Interviewer: How does a nanobody grip a site made of a helix with small and polar side chains, flanked by loops that mix hydrophobic residues with exposed backbone? That is the problem posed by the PglD N-terminal domain-containing protein from Xanthomonadaceae.

The target sequence is: MKPLLIIGASSFGRLLLVLAEDSGRQVKGFIDDFSTDEDVHGRTADLGQRLKPADYDLVMAIGYNHLERRNALFNQLSATGFCFPVLQHPAAHVNRTAIVGAGTMIMAGANVDAFAEIGSACVLWPESTISHDCRIGANTFISPAATLCGFVKVGDSSFIGANSVIIDSSILPPASFVKAGSRHNSRPQIK

The starting nanobody is: ELQLVESGGGLVQAGGSLTVSCAASGRSIRNNVLGWSRQAPGKERELVAGIDSSGFANYADSVKGRFTISRDNAKNTLYLQMNSLKPEDTAMYYCAAVDLYVYRIGGRGNTHYWGQGTQVTVSG

The two are predicted to dock like this:
Amino acid sequence: MKPLLIIGASSFGRLLLVLAEDSGRQVKGFIDDFSTDEDVHGRTADLGQRLKPADYDLVMAIGYNHLERRNALFNQLSATGFCFPVLQHPAAHVNRTAIVGAGTMIMAGANVDAFAEIGSACVLWPESTISHDCRIGANTFISPAATLCGFVKVGDSSFIGANSVIIDSSILPPASFVKAGSRHNSRPQIK
Amino acid sequence: ELQLVESGGGLVQAGGSLTVSCAASGRSIRNNVLGWSRQAPGKERELVAGIDSSGFANYADSVKGRFTISRDNAKNTLYLQMNSLKPEDTAMYYCAAVDLYVYRIGGRGNTHYWGQGTQVTVSG
Repeated sequence: MKPLLIIGASSFGRLLLVLAEDSGRQVKGFIDDFSTDEDVHGRTADLGQRLKPADYDLVMAIGYNHLERRNALFNQLSATGFCFPVLQHPAAHVNRTAIVGAGTMIMAGANVDAFAEIGSACVLWPESTISHDCRIGANTFISPAATLCGFVKVGDSSFIGANSVIIDSSILPPASFVKAGSRHNSRPQIK
Repeated sequence: ELQLVESGGGLVQAGGSLTVSCAASGRSIRNNVLGWSRQAPGKERELVAGIDSSGFANYADSVKGRFTISRDNAKNTLYLQMNSLKPEDTAMYYCAAVDLYVYRIGGRGNTHYWGQGTQVTVSG
């Protein structure tokens, strides 16, 4: 397996370093445009140039405050030739029937149930639950202890707040924001 | 298996226009990130333009405003419209599709499929 470079030397990037190592992956260092820390191995401009897809896989550590930039950079680097592996903590459970997109990170205690489909570059924070038959769009954050009930659909680049509950069959459009601790119901009207 | 075949390359004069196409077969590219890259003699391959599954496009600075990437998911085809061509645009142009589905945790990540390339030559 190729060593990982983590895009972003923030506190979120440091958490993803821990996830990668707990998942049995080697991390070479960080990519950051501003930090001079010793473990920064380059800037974003080096990716696809000095730092080549043949030598490294990538981890996307841009956070939810910059979802448009996060999505654009992920897609650009993917098109350049880089691979973004799925990182799953050993204490997470992903049912064998689930589909998980590239670059998705699944933290301790997260649970992904049967027939769920998770897009690329998602972040499933600790103890989050994706119930059966959910469809989660790309570039979406599911915060700690959030629960999506069955048949929930979440559009791309959404943020589902900590300890929230999304009622079964709810449909959330792209760029949705669900407040922490809330109960959200957006079921389609029955025809 | 997904296969990509480029076409439409050729010789054009500087200032001219050309459209290259990439026909995909074997399965749908609807959910893929797609891109055009180019490689001139003696140079490394560089990304020219990318387009995600929602239609959002990005471009290298050297081609911005002159090139347009587009996709036709119904025809399973990717296009690159190249306007105001310069001799520096002379290269082999490669189509790419990126499959973002991963069925195994800790696996390879996204898979890349490349075409064979089509030559674009711009005479000055």

Designer: It has to cover nonpolar surface while offering hydrogen bonds to the polar groups it takes away from water. Every structure and binding effect here is computed by a predictive model, and none is measured. Numbering is sequential along each chain, with no antibody scheme. Each round is compared with the parent, the best design so far.

Interviewer: The first replacement is V102G, in the binder's CDR3. What happens?

Designer: Predicted binding is reduced. The valine rests against target V86 and A102 and makes a backbone hydrogen bond with target V100. The glycine variant cannot be placed reliably, so I can only infer that it loses packing and loosens the loop.

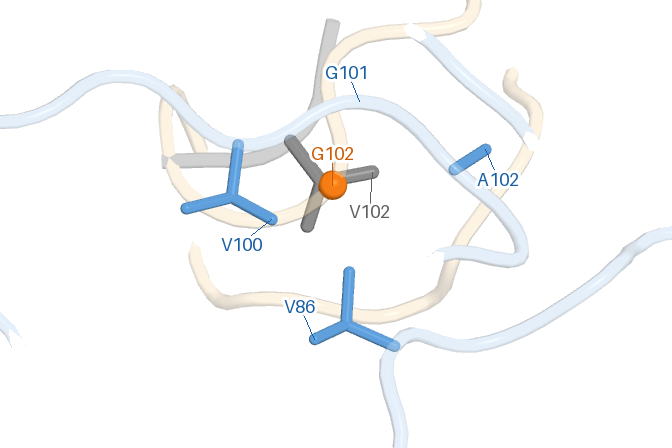
V102G is shown with the old side chain in gray, the new residue in orange, and target V86, V100, G101 and A102 in blue. Dashes in these pictures mark polar contacts in a single prediction; some don't hold up in repeat predictions, and the text doesn't count them.

Interviewer: What about Y101M, next door?

Designer: It is predicted to bind more tightly and becomes the parent. The tyrosine lies against target I99, whereas methionine meets target G101, and binder V102 loses contact with target V86. A flexible side chain may fit this loop more easily, though the contacts don't clearly explain the gain.

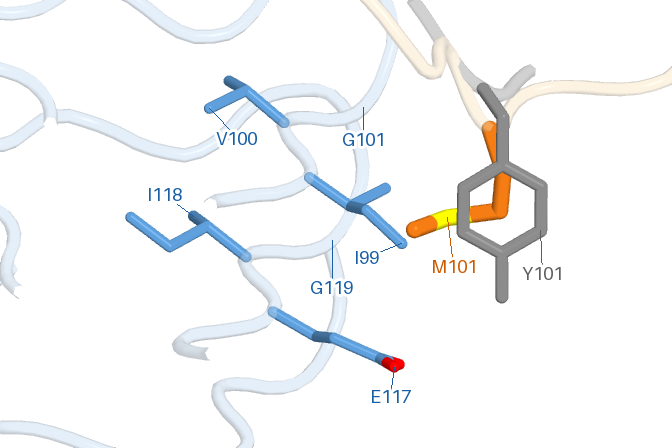
Y101M is shown with target I99, V100, G101 and I118.

Interviewer: And V98Y, earlier in CDR3?

Designer: That variant is far less likely to bind, by the model. Valine sits against S78 on the target helix, and with tyrosine no dependable arrangement emerges. The ring is probably too large for that space.

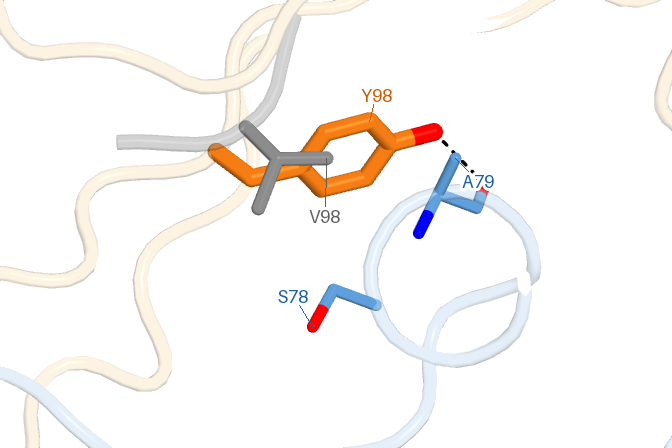
V98Y is shown beside target S78 and A79.

Interviewer: How does G50Y fare in CDR2?

Designer: Predicted affinity increases greatly, and this is the new parent. Glycine has no lasting contact, but tyrosine lies across target N75, Q76 and A79 and hydrogen bonds to the backbone of target A72. A broad ring tipped with a hydroxyl seems well suited to this partly polar helix face. Elsewhere, binder Y103 gains contact with target V86, while binder D52, N58 and I105 give up some packing.

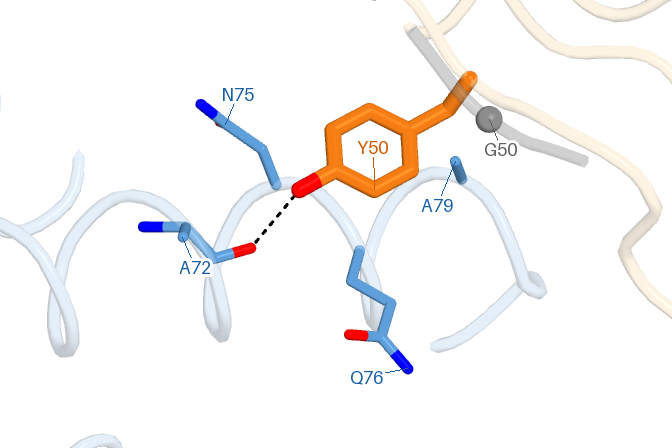
G50Y is shown with target A72, N75, Q76 and A79.

Interviewer: What does H112Y do, near the end of CDR3?

Designer: It is predicted to be very damaging. Histidine hydrogen bonds to the backbone of target S78 and touches target G81, where the helix gives way to a loop. Tyrosine touches both and bonds to both backbones, so the contacts don't account for the loss.

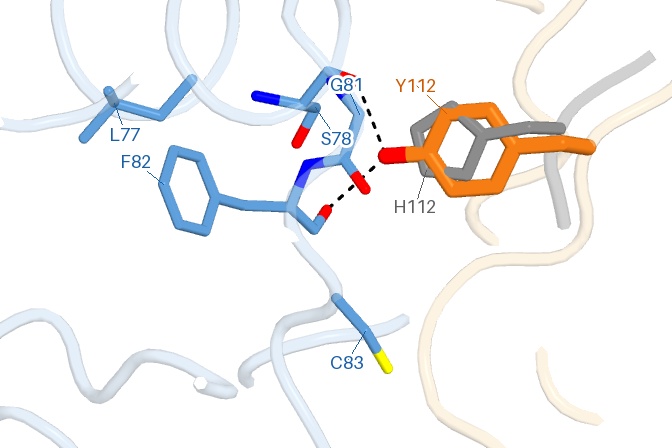
H112Y is shown with target S78, G81 and F82.

Interviewer: Back at binder position 50, what follows from Y50E?

Designer: Predicted affinity decreases sharply, so tyrosine stays. Glutamate still reaches target N75, Q76 and A79, but the bond to the A72 backbone disappears. A charged carboxylate cannot donate a hydrogen bond as a hydroxyl does, and partly burying it is probably costly.

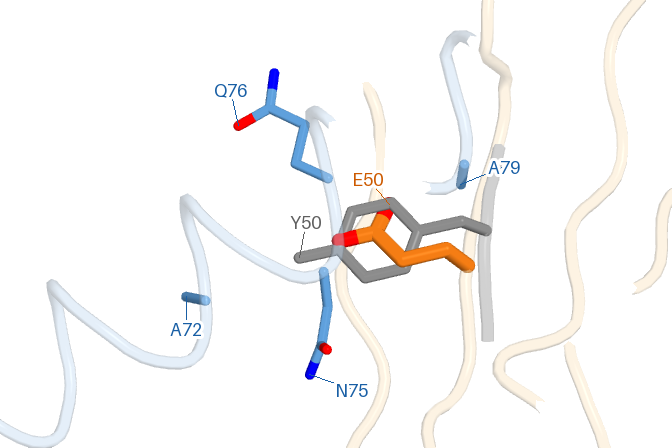
Y50E is shown against target A72, N75, Q76 and A79.

Interviewer: And R108I, in CDR3?

Designer: Predicted binding is essentially unchanged, and the parent is kept. Arginine only grazes target P85 and V86, and isoleucine only grazes V86, so there seems to be little side-chain interaction at stake.

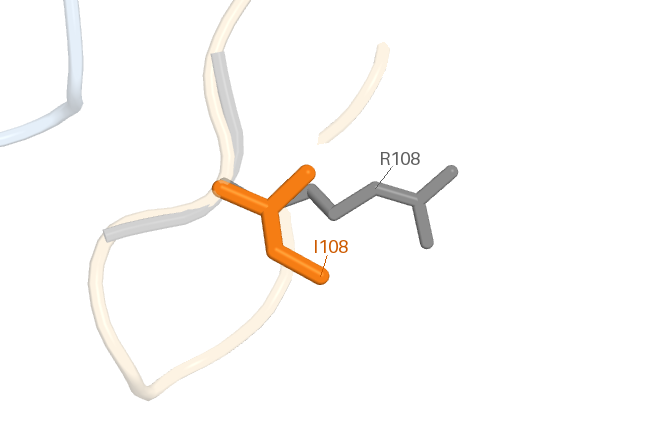
R108I is shown with no target residue close enough to be drawn.

Interviewer: This round combines V33I in CDR1 with L100M in CDR3. What is the result?

Designer: The pair is predicted to be advantageous, and both are carried forward. Binder residue 33 touches target N75 either way. Methionine keeps leucine's contacts with target F74 and S120 and its backbone bond to target A102, and also reaches target S78. Binder R108 gains a backbone bond with target V86, which binder I105 now touches in place of Y103. The new side chains may fill the interface better, but neither can be credited alone.

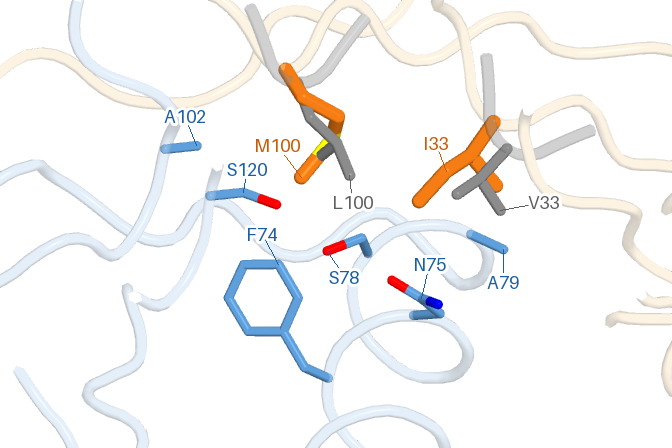
V33I and L100M are shown with target F74, N75, S78, A102 and S120.

Interviewer: How about G109N, also in CDR3?

Designer: It is predicted to bind more weakly. Glycine skims the target loop from C83 to V86, while asparagine presses against target C83 and P85. Binder R108 gains a hydrogen bond to target Q88, but binder I105 loses target V86, V94 and V100. Making room for a side chain may displace the neighboring stretch of CDR3.

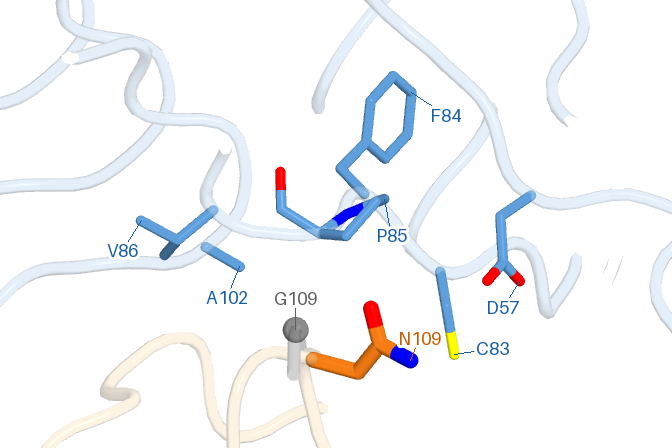
G109N is shown with target C83, F84, P85 and V86.

Interviewer: What does the model make of R108K?

Designer: It is predicted to be tolerated, with no gain, so arginine remains. Both residues bond to target V86 backbone to backbone, which needs no particular side-chain tip.

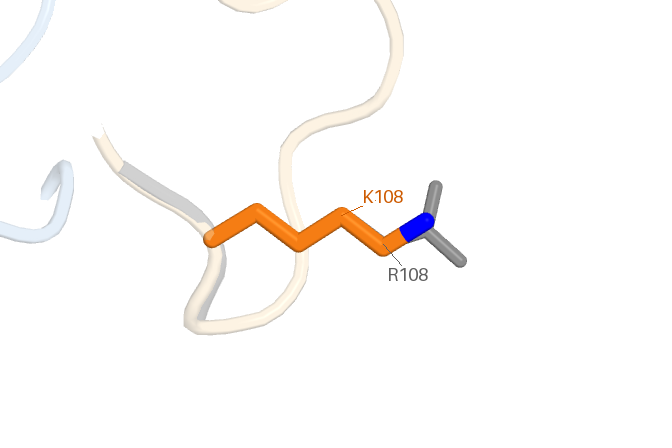
R108K is shown without target residues, as none is near enough.

Interviewer: And I33L together with Y50G?

Designer: Predicted binding is reduced. Leucine adds target S78 and A79 to the N75 contact, but glycine gives up the tyrosine's hold on the helix. Binder V98 also loses target S78, and binder R108 loses its backbone bond. Given the G50Y round, the missing ring is a likely cause, leaving leucine's own effect unknown.

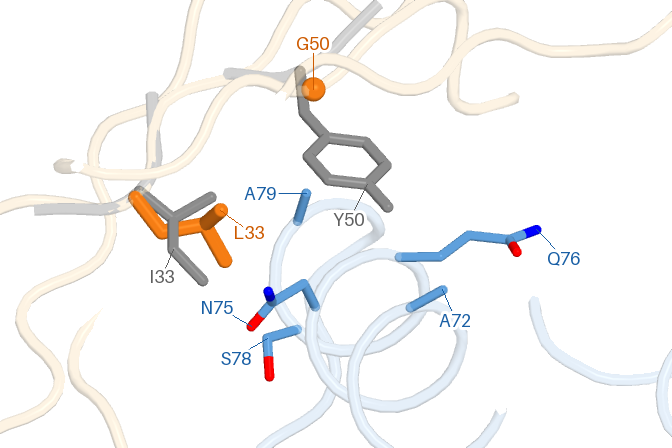
I33L and Y50G are shown with target A72, N75, Q76, S78 and A79.

Interviewer: What if Y50G comes with R108G?

Designer: By the model, that design is less likely to bind than the parent. The tyrosine's helix contacts vanish again, and binder residue 108 goes from bonding with target V86 to brushing P85 and V86. Binder N58 picks up target Q76, apparently without making up the difference. The effect of R108G cannot be separated out.

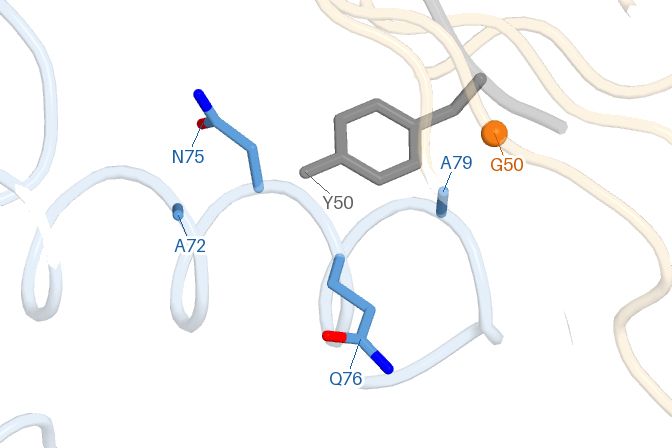
Y50G is shown with target A72, N75, Q76 and A79.

Interviewer: How does H112Y behave in the current parent?

Designer: Predicted binding is again greatly reduced. Histidine bonds to the target S78 backbone and lies against target G81 and F82. Tyrosine bonds to the backbones of all of these, with its packing shifted to S78 and G81. Extra modelled hydrogen bonds need not mean a better fit, and the cause remains unclear.

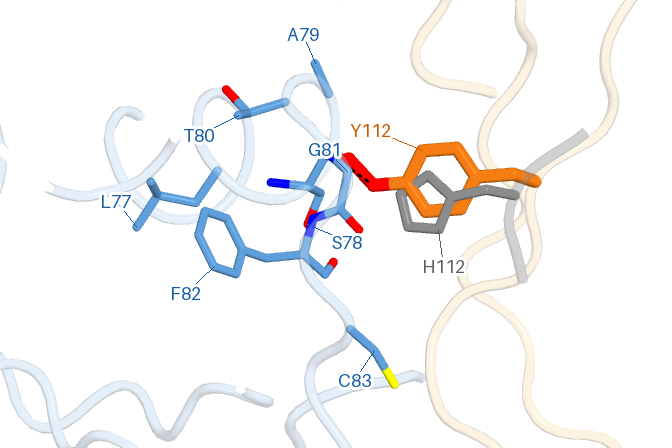
H112Y is shown beside target residues L77 through C83.

Interviewer: What about N110L, close by?

Designer: The variant is predicted to bind far more weakly. Asparagine hydrogen bonds to the backbone of target F82 and F84. Leucine keeps the contacts with target C83 and A102 and adds S78, but its side chain cannot make those bonds. It probably covers polar backbone without supplying a partner. Binder I105 and R108 also lose their hold on target V86.

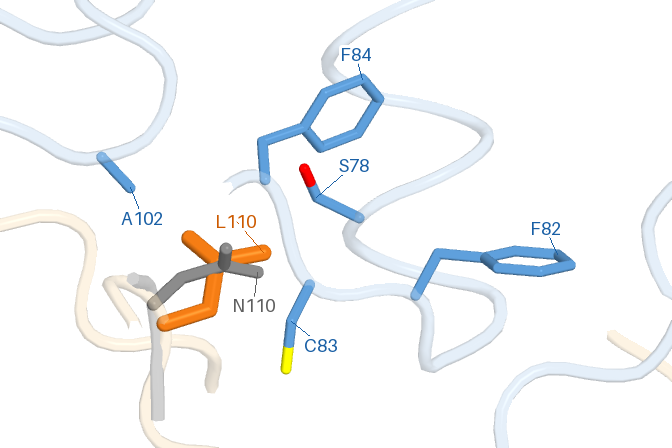
N110L is shown with target S78, F82, C83, F84 and A102.

Interviewer: And I105R, in the middle of CDR3?

Designer: Predicted affinity stays about the same, and the parent stands. Isoleucine nestles against target V86, V94 and V100, whereas arginine hardly reaches target Q88. That hydrophobic contact appears dispensable, so its loss may not explain the G109N result either.

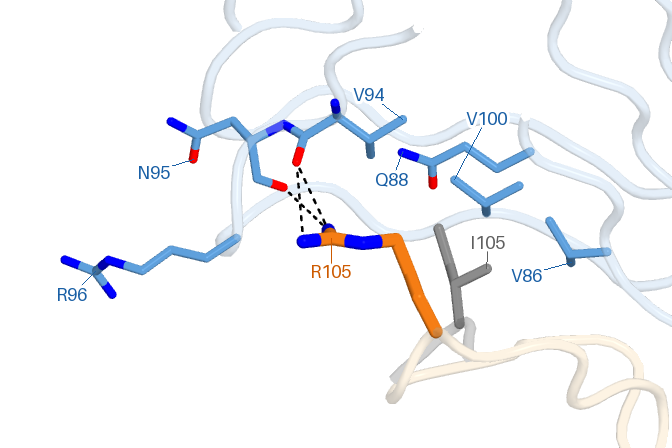
I105R is shown with target V86, Q88, V94 and V100.

Interviewer: What comes of H112L?

Designer: Predicted affinity decreases steeply. Leucine loses the bond to the target S78 backbone and makes only glancing contact with target S78 and G81. Taken with tyrosine, this suggests that the position needs histidine's compact shape as well as its polarity.

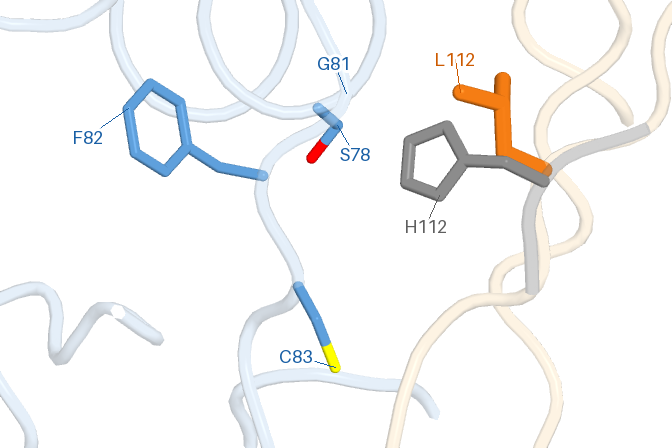
H112L is shown with target S78, G81, F82 and C83.

Interviewer: How do N110W and H112M do together?

Designer: They are predicted to be severely damaging. The parent's side chains bond to the backbone of target S78, F82 and F84, while this variant has no trustworthy placement. Added bulk and lost polar partners are plausible causes, but the blame cannot be divided.

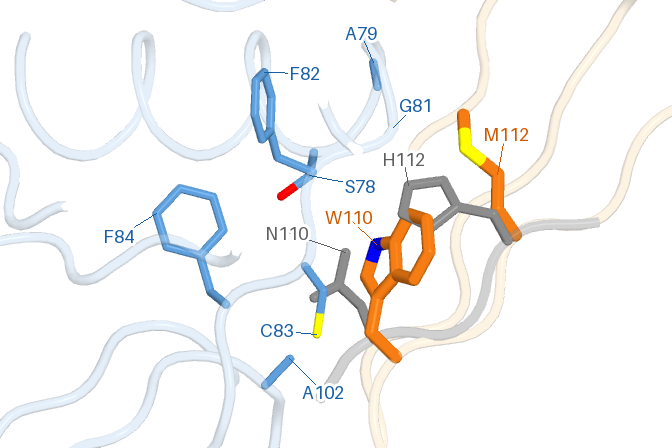
N110W and H112M are shown with target S78, G81, F82, C83 and F84.

Interviewer: And M101Y with Y103L?

Designer: Predicted binding is reduced. In this parent, both binder positions lie against target I99. Tyrosine at 101 keeps that contact, but leucine at 103 scarcely makes it. The earlier preference for methionine could explain the drop, so the cost of Y103L alone is uncertain.

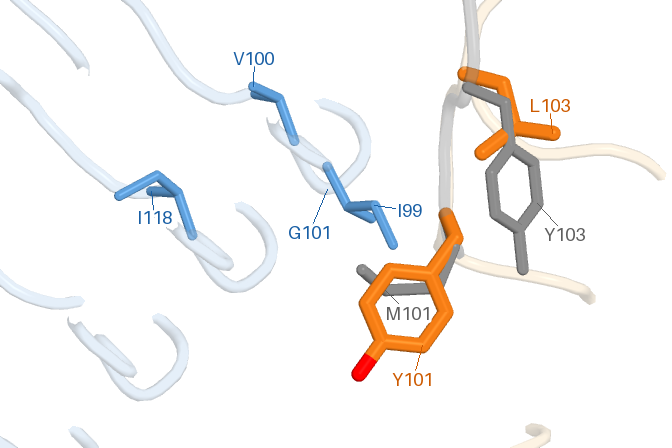
M101Y and Y103L are shown with target I99, V100, G101 and I118.

Interviewer: Which design comes out best overall?

Designer: The one carrying V33I, G50Y, L100M and Y101M, which is predicted to bind far more tightly than the start.

Its sequence is: ELQLVESGGGLVQAGGSLTVSCAASGRSIRNNILGWSRQAPGKERELVAYIDSSGFANYADSVKGRFTISRDNAKNTLYLQMNSLKPEDTAMYYCAAVDMMVYRIGGRGNTHYWGQGTQVTVSG

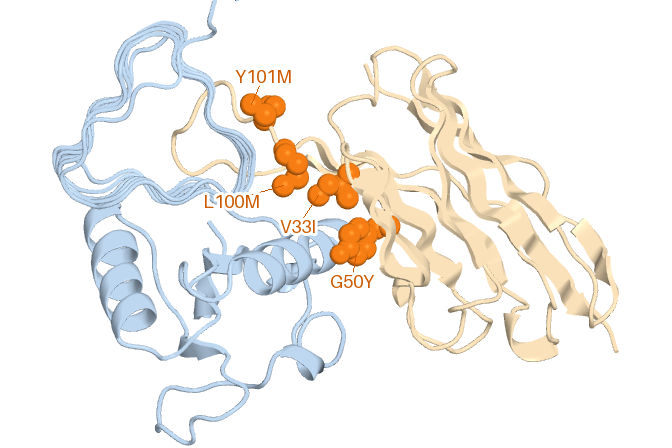
The whole final complex is shown with the target in pale blue, the binder in pale orange, and side chains that differ from the start as orange spheres.

Interviewer: So what does this target want from a binder?

Designer: Along the target helix, the predictions favor tyrosine at binder position 50, offering a ring and a hydroxyl, and a small valine at 98. Binder I33 and M100 are favored as a pair. In the binder's framework, L47 touches target A79 and E44 forms a salt bridge with target K52, though neither is varied.

Against the target loops, they favor methionine at binder 101, valine at 102, glycine at 109, and especially the compact polar N110 and H112, which bond to target backbone. Binder positions 105 and 108 are more forgiving. The choices they disfavor are glycine or glutamate at 50, tyrosine at 98, glycine at 102, asparagine at 109, and hydrophobic or bulkier replacements at 110 and 112.